Q: What is the starting design, and how does it sit on its target?

The target is holo-[acyl-carrier-protein] synthase from unclassified Gammaproteobacteria: MIYGVGTDICKLSRIESMKSLDAFAEKILSDNEKKIFSSKDETQKIKFLGLQFAAKEAFVKALGTGFKKPMMPNQISVLRNDEGKPIIEFDESIKSFINDLGIKSSHVSLSDDGGYAVAFVILEA

The starting design is an 85-residue minibinder: QAESLEEAANRLFEVLRRAEELAEEEGDVEARDFIKKYYLDLWAVIDDDDERLRELLEEMLGVDFGERYQEEAREEVERLREVLQ

A model of the two together, with the target as the first chain:
Amino acid sequence: MIYGVGTDICKLSRIESMKSLDAFAEKILSDNEKKIFSSKDETQKIKFLGLQFAAKEAFVKALGTGFKKPMMPNQISVLRNDEGKPIIEFDESIKSFINDLGIKSSHVSLSDDGGYAVAFVILEA
Amino acid sequence: QAESLEEAANRLFEVLRRAEELAEEEGDVEARDFIKKYYLDLWAVIDDDDERLRELLEEMLGVDFGERYQEEAREEVERLREVLQ
Repeated sequence: MIYGVGTDICKLSRIESMKSLDAFAEKILSDNEKKIFSSKDETQKIKFLGLQFAAKEAFVKALGTGFKKPMMPNQISVLRNDEGKPIIEFDESIKSFINDLGIKSSHVSLSDDGGYAVAFVILEA
Repeated sequence: QAESLEEAANRLFEVLRRAEELAEEEGDVEARDFIKKYYLDLWAVIDDDDERLRELLEEMLGVDFGERYQEEAREEVERLREVLQ
């Protein structure tokens, strides 16, 4: 059963124009994502941040709640499995919150083109 | 006034999110993009650089967030400024 769907589009030039990319990354990225982020060059960092932020926004749109306690952006990880497929993982601190909503699985798709990052999320109960 | 910085910030984040969603639903791309800019900027400076946060909040007081959310947005910006002091 589909619990919700969400999408978000992030204009990469806004990420690029931030006064501190590192401060934004620190607030938005999980620890596992920060490891990936730190290995990227400047152009790759901007695209990575745009994609990750769009994915997390799409996720909370699918939930219908937005970011608020107990769930914050850095408690969600958008990673790749062994086959390179994007997946969503949750910090231990929010797993019970997600389970209590009855969400059994989550799906994410990412794309970027023309200076935009886009994410689409489906949540299943 | 026992409100924390986090509580005041969360309310402003929510108002900006709702305003952005309304602008998108109405097809007002310029308003959506404008609101999204401040939403992203707020994420970048909150709990990191209080002086930059103060500057951002001052800038936001001069911003039109759309008729629906204008009063609420100004109220939440003012509350966050007060907590920051």

A: All structures and outcomes here are computed, not measured. The binder leans mainly on its helix 2, where Y39, L40, W43 and A44 cover a hydrophobic patch that includes the target's M18, F24, F53 and F67. Around it, the binder's E6, R17, K36 and D47 form salt bridges with the target's K69, E57, D8 and K27, respectively. Each mutant is compared with the incumbent, the best design so far.

Q: What happens with L40F and R52D together?

A: The pair is predicted to be deleterious. In the starting design, L40 nestles among the target's R14, M18, F24 and F53, and R52, on helix 3, rests against its K19. The mutant cannot be placed reliably, so its contacts are unknown and neither edit can be singled out.

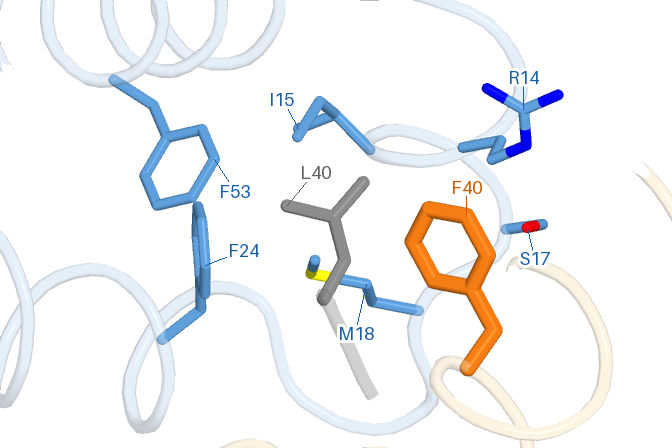
L40F overlaid on the starting pose near target R14, M18, F24 and F53, with the old side chain gray, the new one orange and target residues blue. In every panel, a dashed line is a polar contact in that particular model; the discussion ignores those that don't recur across predictions.

Q: And D41E with L61K?

A: This mutant comes out ahead in the prediction and becomes the incumbent. D41 has no lasting contact, whereas the longer glutamate reaches the target's M18 and hydrogen-bonds to its K19 backbone. Binder position 61 stays off the interface. Elsewhere, the binder's D33 gains contacts with target K11 and Y116, while L40 loses target R14. The extra reach at 41 is a plausible cause, though it is not tested alone.

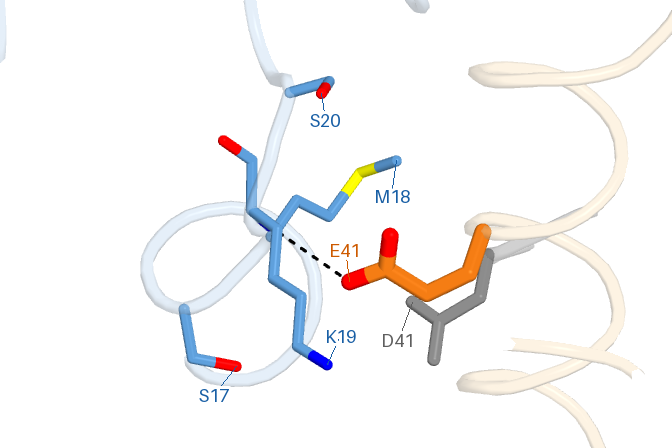
D41E beside target M18, K19 and S20.

Q: What about E21Q with L40I?

A: They are predicted to be neutral, so the incumbent stays. Isoleucine touches the same target residues as leucine: I15, M18, F24 and F53. On helix 1, glutamine gives up E21's contact with the target's K61, at no evident net cost.

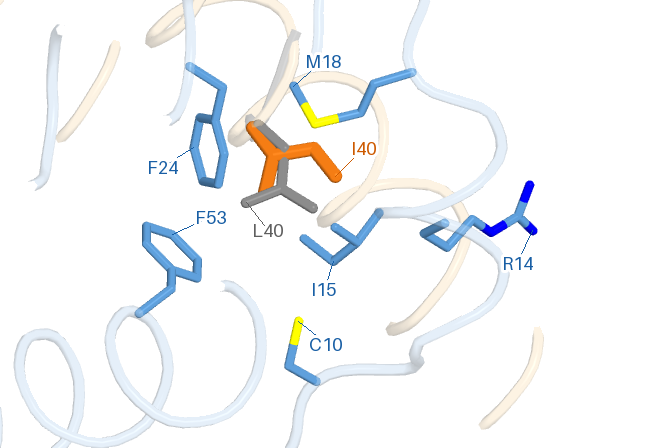
L40I among target I15, M18, F24 and F53.

Q: How does L40F fare alongside G62D?

A: This pair is expected to enhance affinity, and both edits are carried forward. Phenylalanine keeps leucine's partners and adds the target's C10 and R14, suggesting that the larger ring fills the pocket better. Position 62, on helix 3, is away from the target either way. R52D now looks the likelier cause of the earlier setback, although the background has changed too.

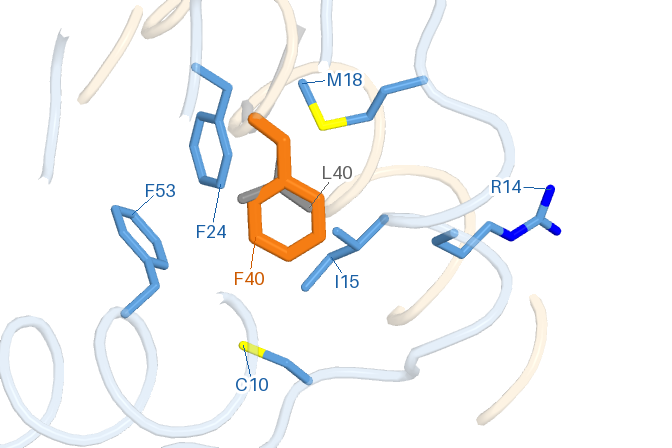
L40F among target C10, R14, I15, M18, F24 and F53.

Q: What does W43I do?

A: It is predicted to diminish binding. Tryptophan spans the target's F24, I28, F53, F67, M72 and P73, while isoleucine reaches only F24 and F53. The salt bridge from binder E6 to target K69 also goes. Being hydrophobic is apparently not enough on so broad a surface.

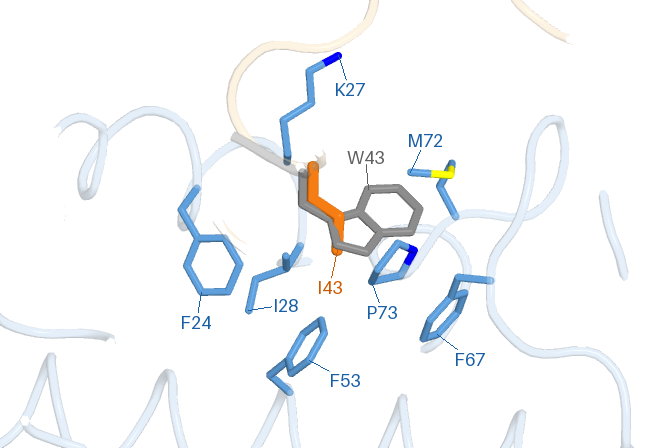
W43I facing target F24, I28, F53, F67, M72 and P73.

Q: How about E24R with E51D?

A: The mutant comes out behind in the prediction. Neither glutamate holds on to the target, nor does the new aspartate, but the arginine brings positive charge near the target's K61. Repulsion may contribute, and the binder's D33 also stops resting against target Y116.

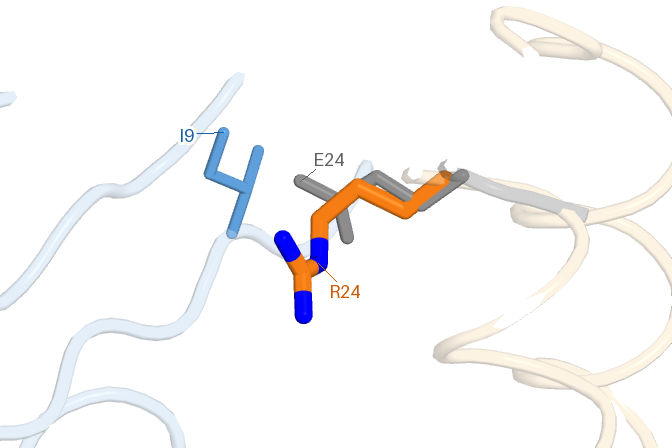
E24R with target I9 nearby.

Q: What comes of A44L with I46H?

A: They are expected to reduce affinity sharply. The small A44 fits against the target's S20, A23 and F24, and the backbone of I46, in the following loop, hydrogen-bonds to its K27. No dependable pose emerges for the mutant. Leucine may crowd the site or histidine may disturb the loop.

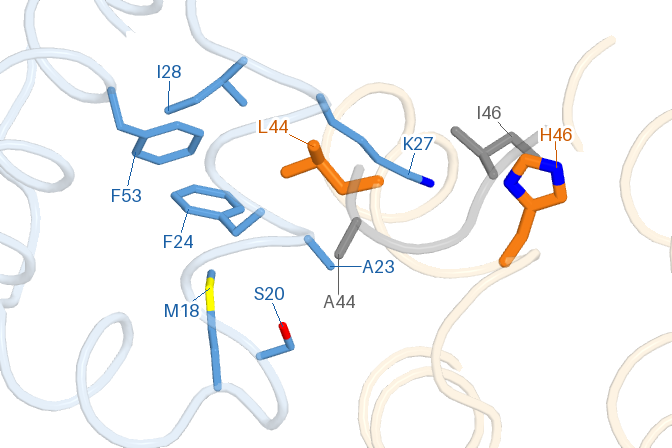
A44L and I46H near target S20, A23, F24 and K27.

Q: And A23L, in the binder's helix 1?

A: The prediction puts it behind. Neither side chain engages the target. The binder's R17 and E21 pick up target G66 and K61, while D33 loses its packing with target Y116. An indirect shift is possible, but the contacts give no clear reason.

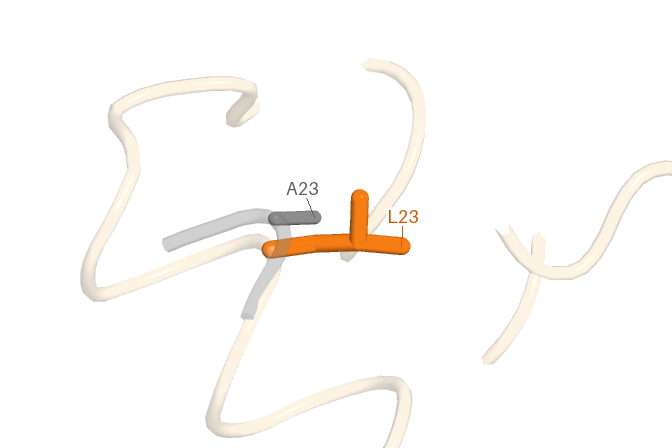
A23L, with no target residue close enough to draw.

Q: What about V29I, in helix 2?

A: It is predicted to be deleterious. Valine and isoleucine both just graze the target's Y116, but the binder's D33 no longer lies snugly against that ring. The added methyl group may unsettle this edge.

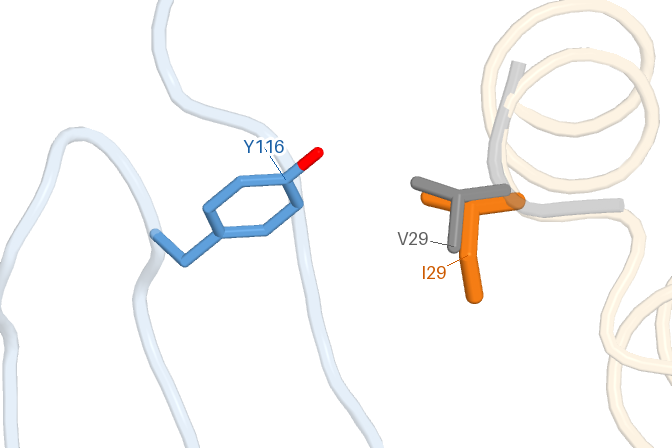
V29I next to target Y116.

Q: How does N10T do?

A: It is expected to reduce affinity. Asparagine, on helix 1, brushes the target's F67 and K68, and threonine only K68. New contacts appear elsewhere, including a salt bridge from binder E20 to target K61, so the contacts do not readily explain the drop.

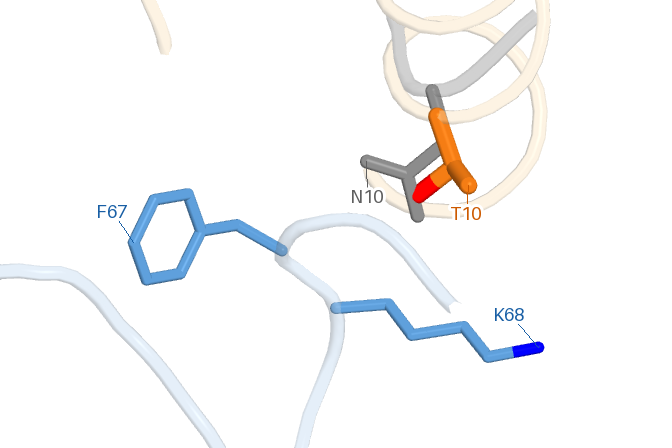
N10T near target F67 and K68.

Q: What is the effect of K36R?

A: It is predicted to diminish binding greatly. Arginine keeps lysine's salt bridge to the target's D8 and hydrogen bond to its I9 backbone, and both sit near its like-charged K61. The losses lie elsewhere: binder D33 lets go of target Y116, and W43 of target F53. The bulkier tip perhaps nudges helix 2 out of place.

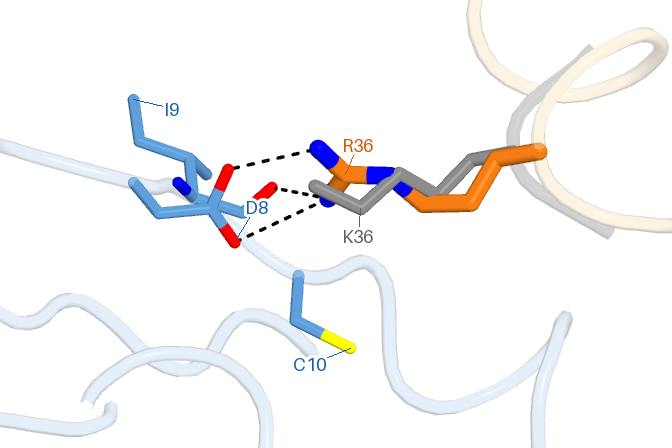
K36R beside target D8, I9 and C10.

Q: And R52I?

A: This mutant comes out far behind in the prediction. Both residues merely skim the target's S20, so the contacts do not account for it. Since the mutant containing R52D also falls behind, arginine may matter for its charge or for the binder's own structure.

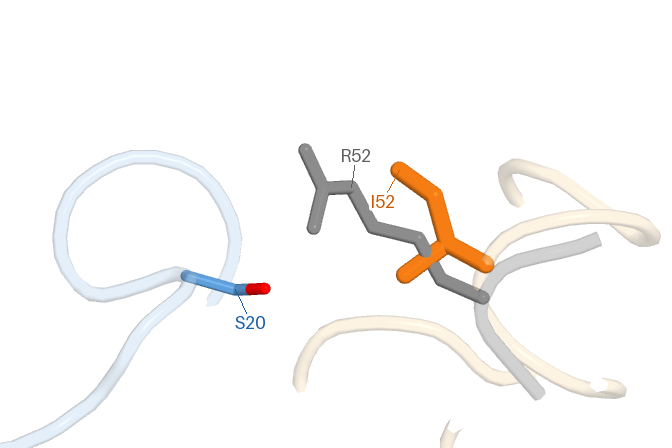
R52I near target S20.

Q: What do E21K and F34L do together?

A: A large loss of affinity is predicted. Lysine gives up E21's faint contact with the target's K61, and position 34 only grazes target R14 before and after. The binder's R52 gains a hydrogen bond to target S20, but K36 loses its bond to the target's I9 backbone. Charge reversal near a lysine or altered packing within the binder could be responsible.

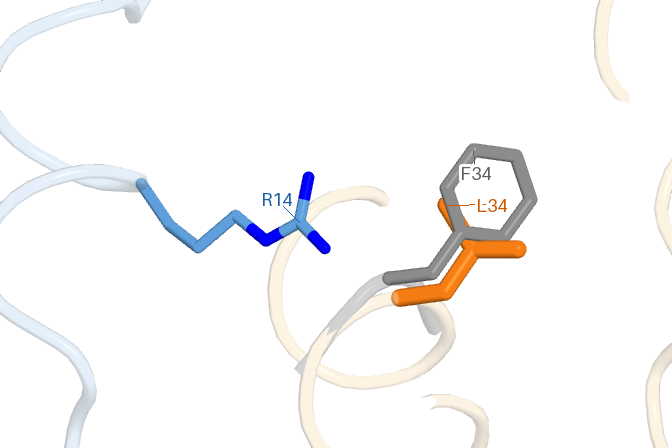
F34L near target R14.

Q: What about K37G?

A: It is predicted to boost binding, and the mutant becomes the incumbent. Lysine lies against the target's R14, whereas glycine hardly meets it. The backbone of binder D33 now hydrogen-bonds to that arginine, and R52 bonds to target S20. Glycine usually weakens a helix, but removing bulk and positive charge beside an arginine seems to outweigh that.

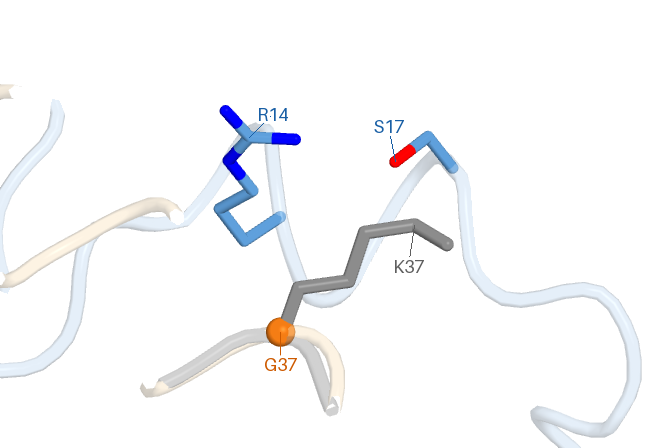
K37G near target R14 and S17.

Q: How do Y39Q and E51D fare?

A: They are predicted to be neutral and are not kept. Tyrosine touches the target's F53 and hydrogen-bonds to its E57, while glutamine does neither, and position 51 remains off the interface. The bonds from binder D33 to target R14 and from K36 to target I9 also vanish. The contacts do not explain why this costs so little.

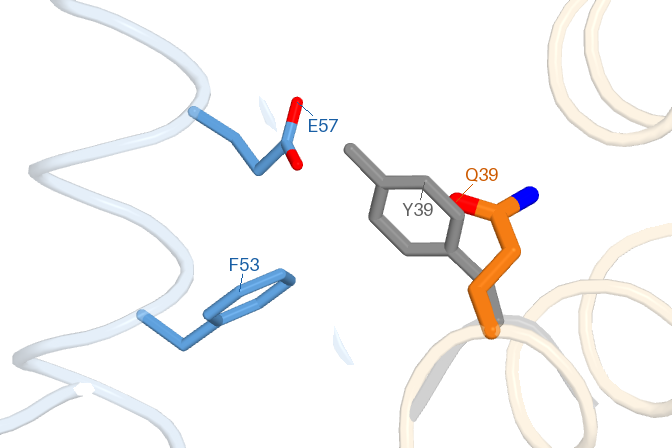
Y39Q near target F53 and E57.

Q: And A2S with Q70N?

A: No real change in affinity is expected, so the incumbent stands. Position 2, near the binder's N-terminus, and position 70, on helix 4, are clear of the target before and after. Binder E41 gains a hydrogen bond to the target's S20 backbone without evident benefit.

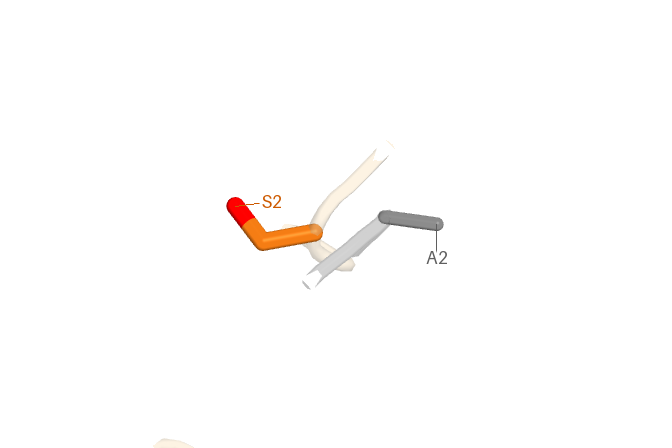
A2S, with no target residue close enough to draw.

Q: Which design is best overall?

A: The one carrying K37G, L40F, D41E, L61K and G62D. It comes out far ahead of the start in the prediction, with a confidently modelled interface.

Its sequence is: QAESLEEAANRLFEVLRRAEELAEEEGDVEARDFIKGYYFELWAVIDDDDERLRELLEEMKDVDFGERYQEEAREEVERLREVLQ

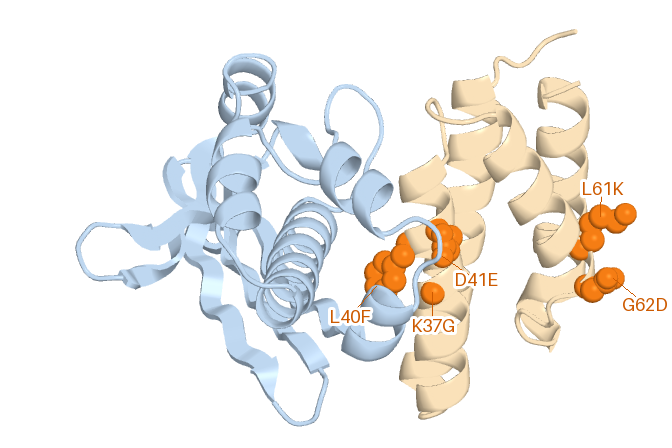
The final complex, with the target pale blue, the binder pale orange and side chains that differ from the start as orange spheres.

Q: What does this target want from a binder?

A: The predictions favor a helix 2 that lays large aromatic residues on the hydrophobic patch: tryptophan at 43 across the target's F24, F53 and F67, and probably phenylalanine at 40 in the pocket by its I15 and M18. At the rim, they favor lysine at 36 against target D8, glycine rather than lysine at 37 beside target R14, and probably glutamate at 41 to reach the target's K19 backbone. The binder's D33 seems worth keeping against target Y116, and R52 is worth keeping too, while Y39 appears replaceable.

They disfavor trading W43 for a smaller branched residue, swapping K36 for arginine and, less certainly, adding bulk at 44 or positive charge near the target's K61. Binder positions 10, 23 and 29 are also best left as they are, since even residues that scarcely meet the target can change predicted binding.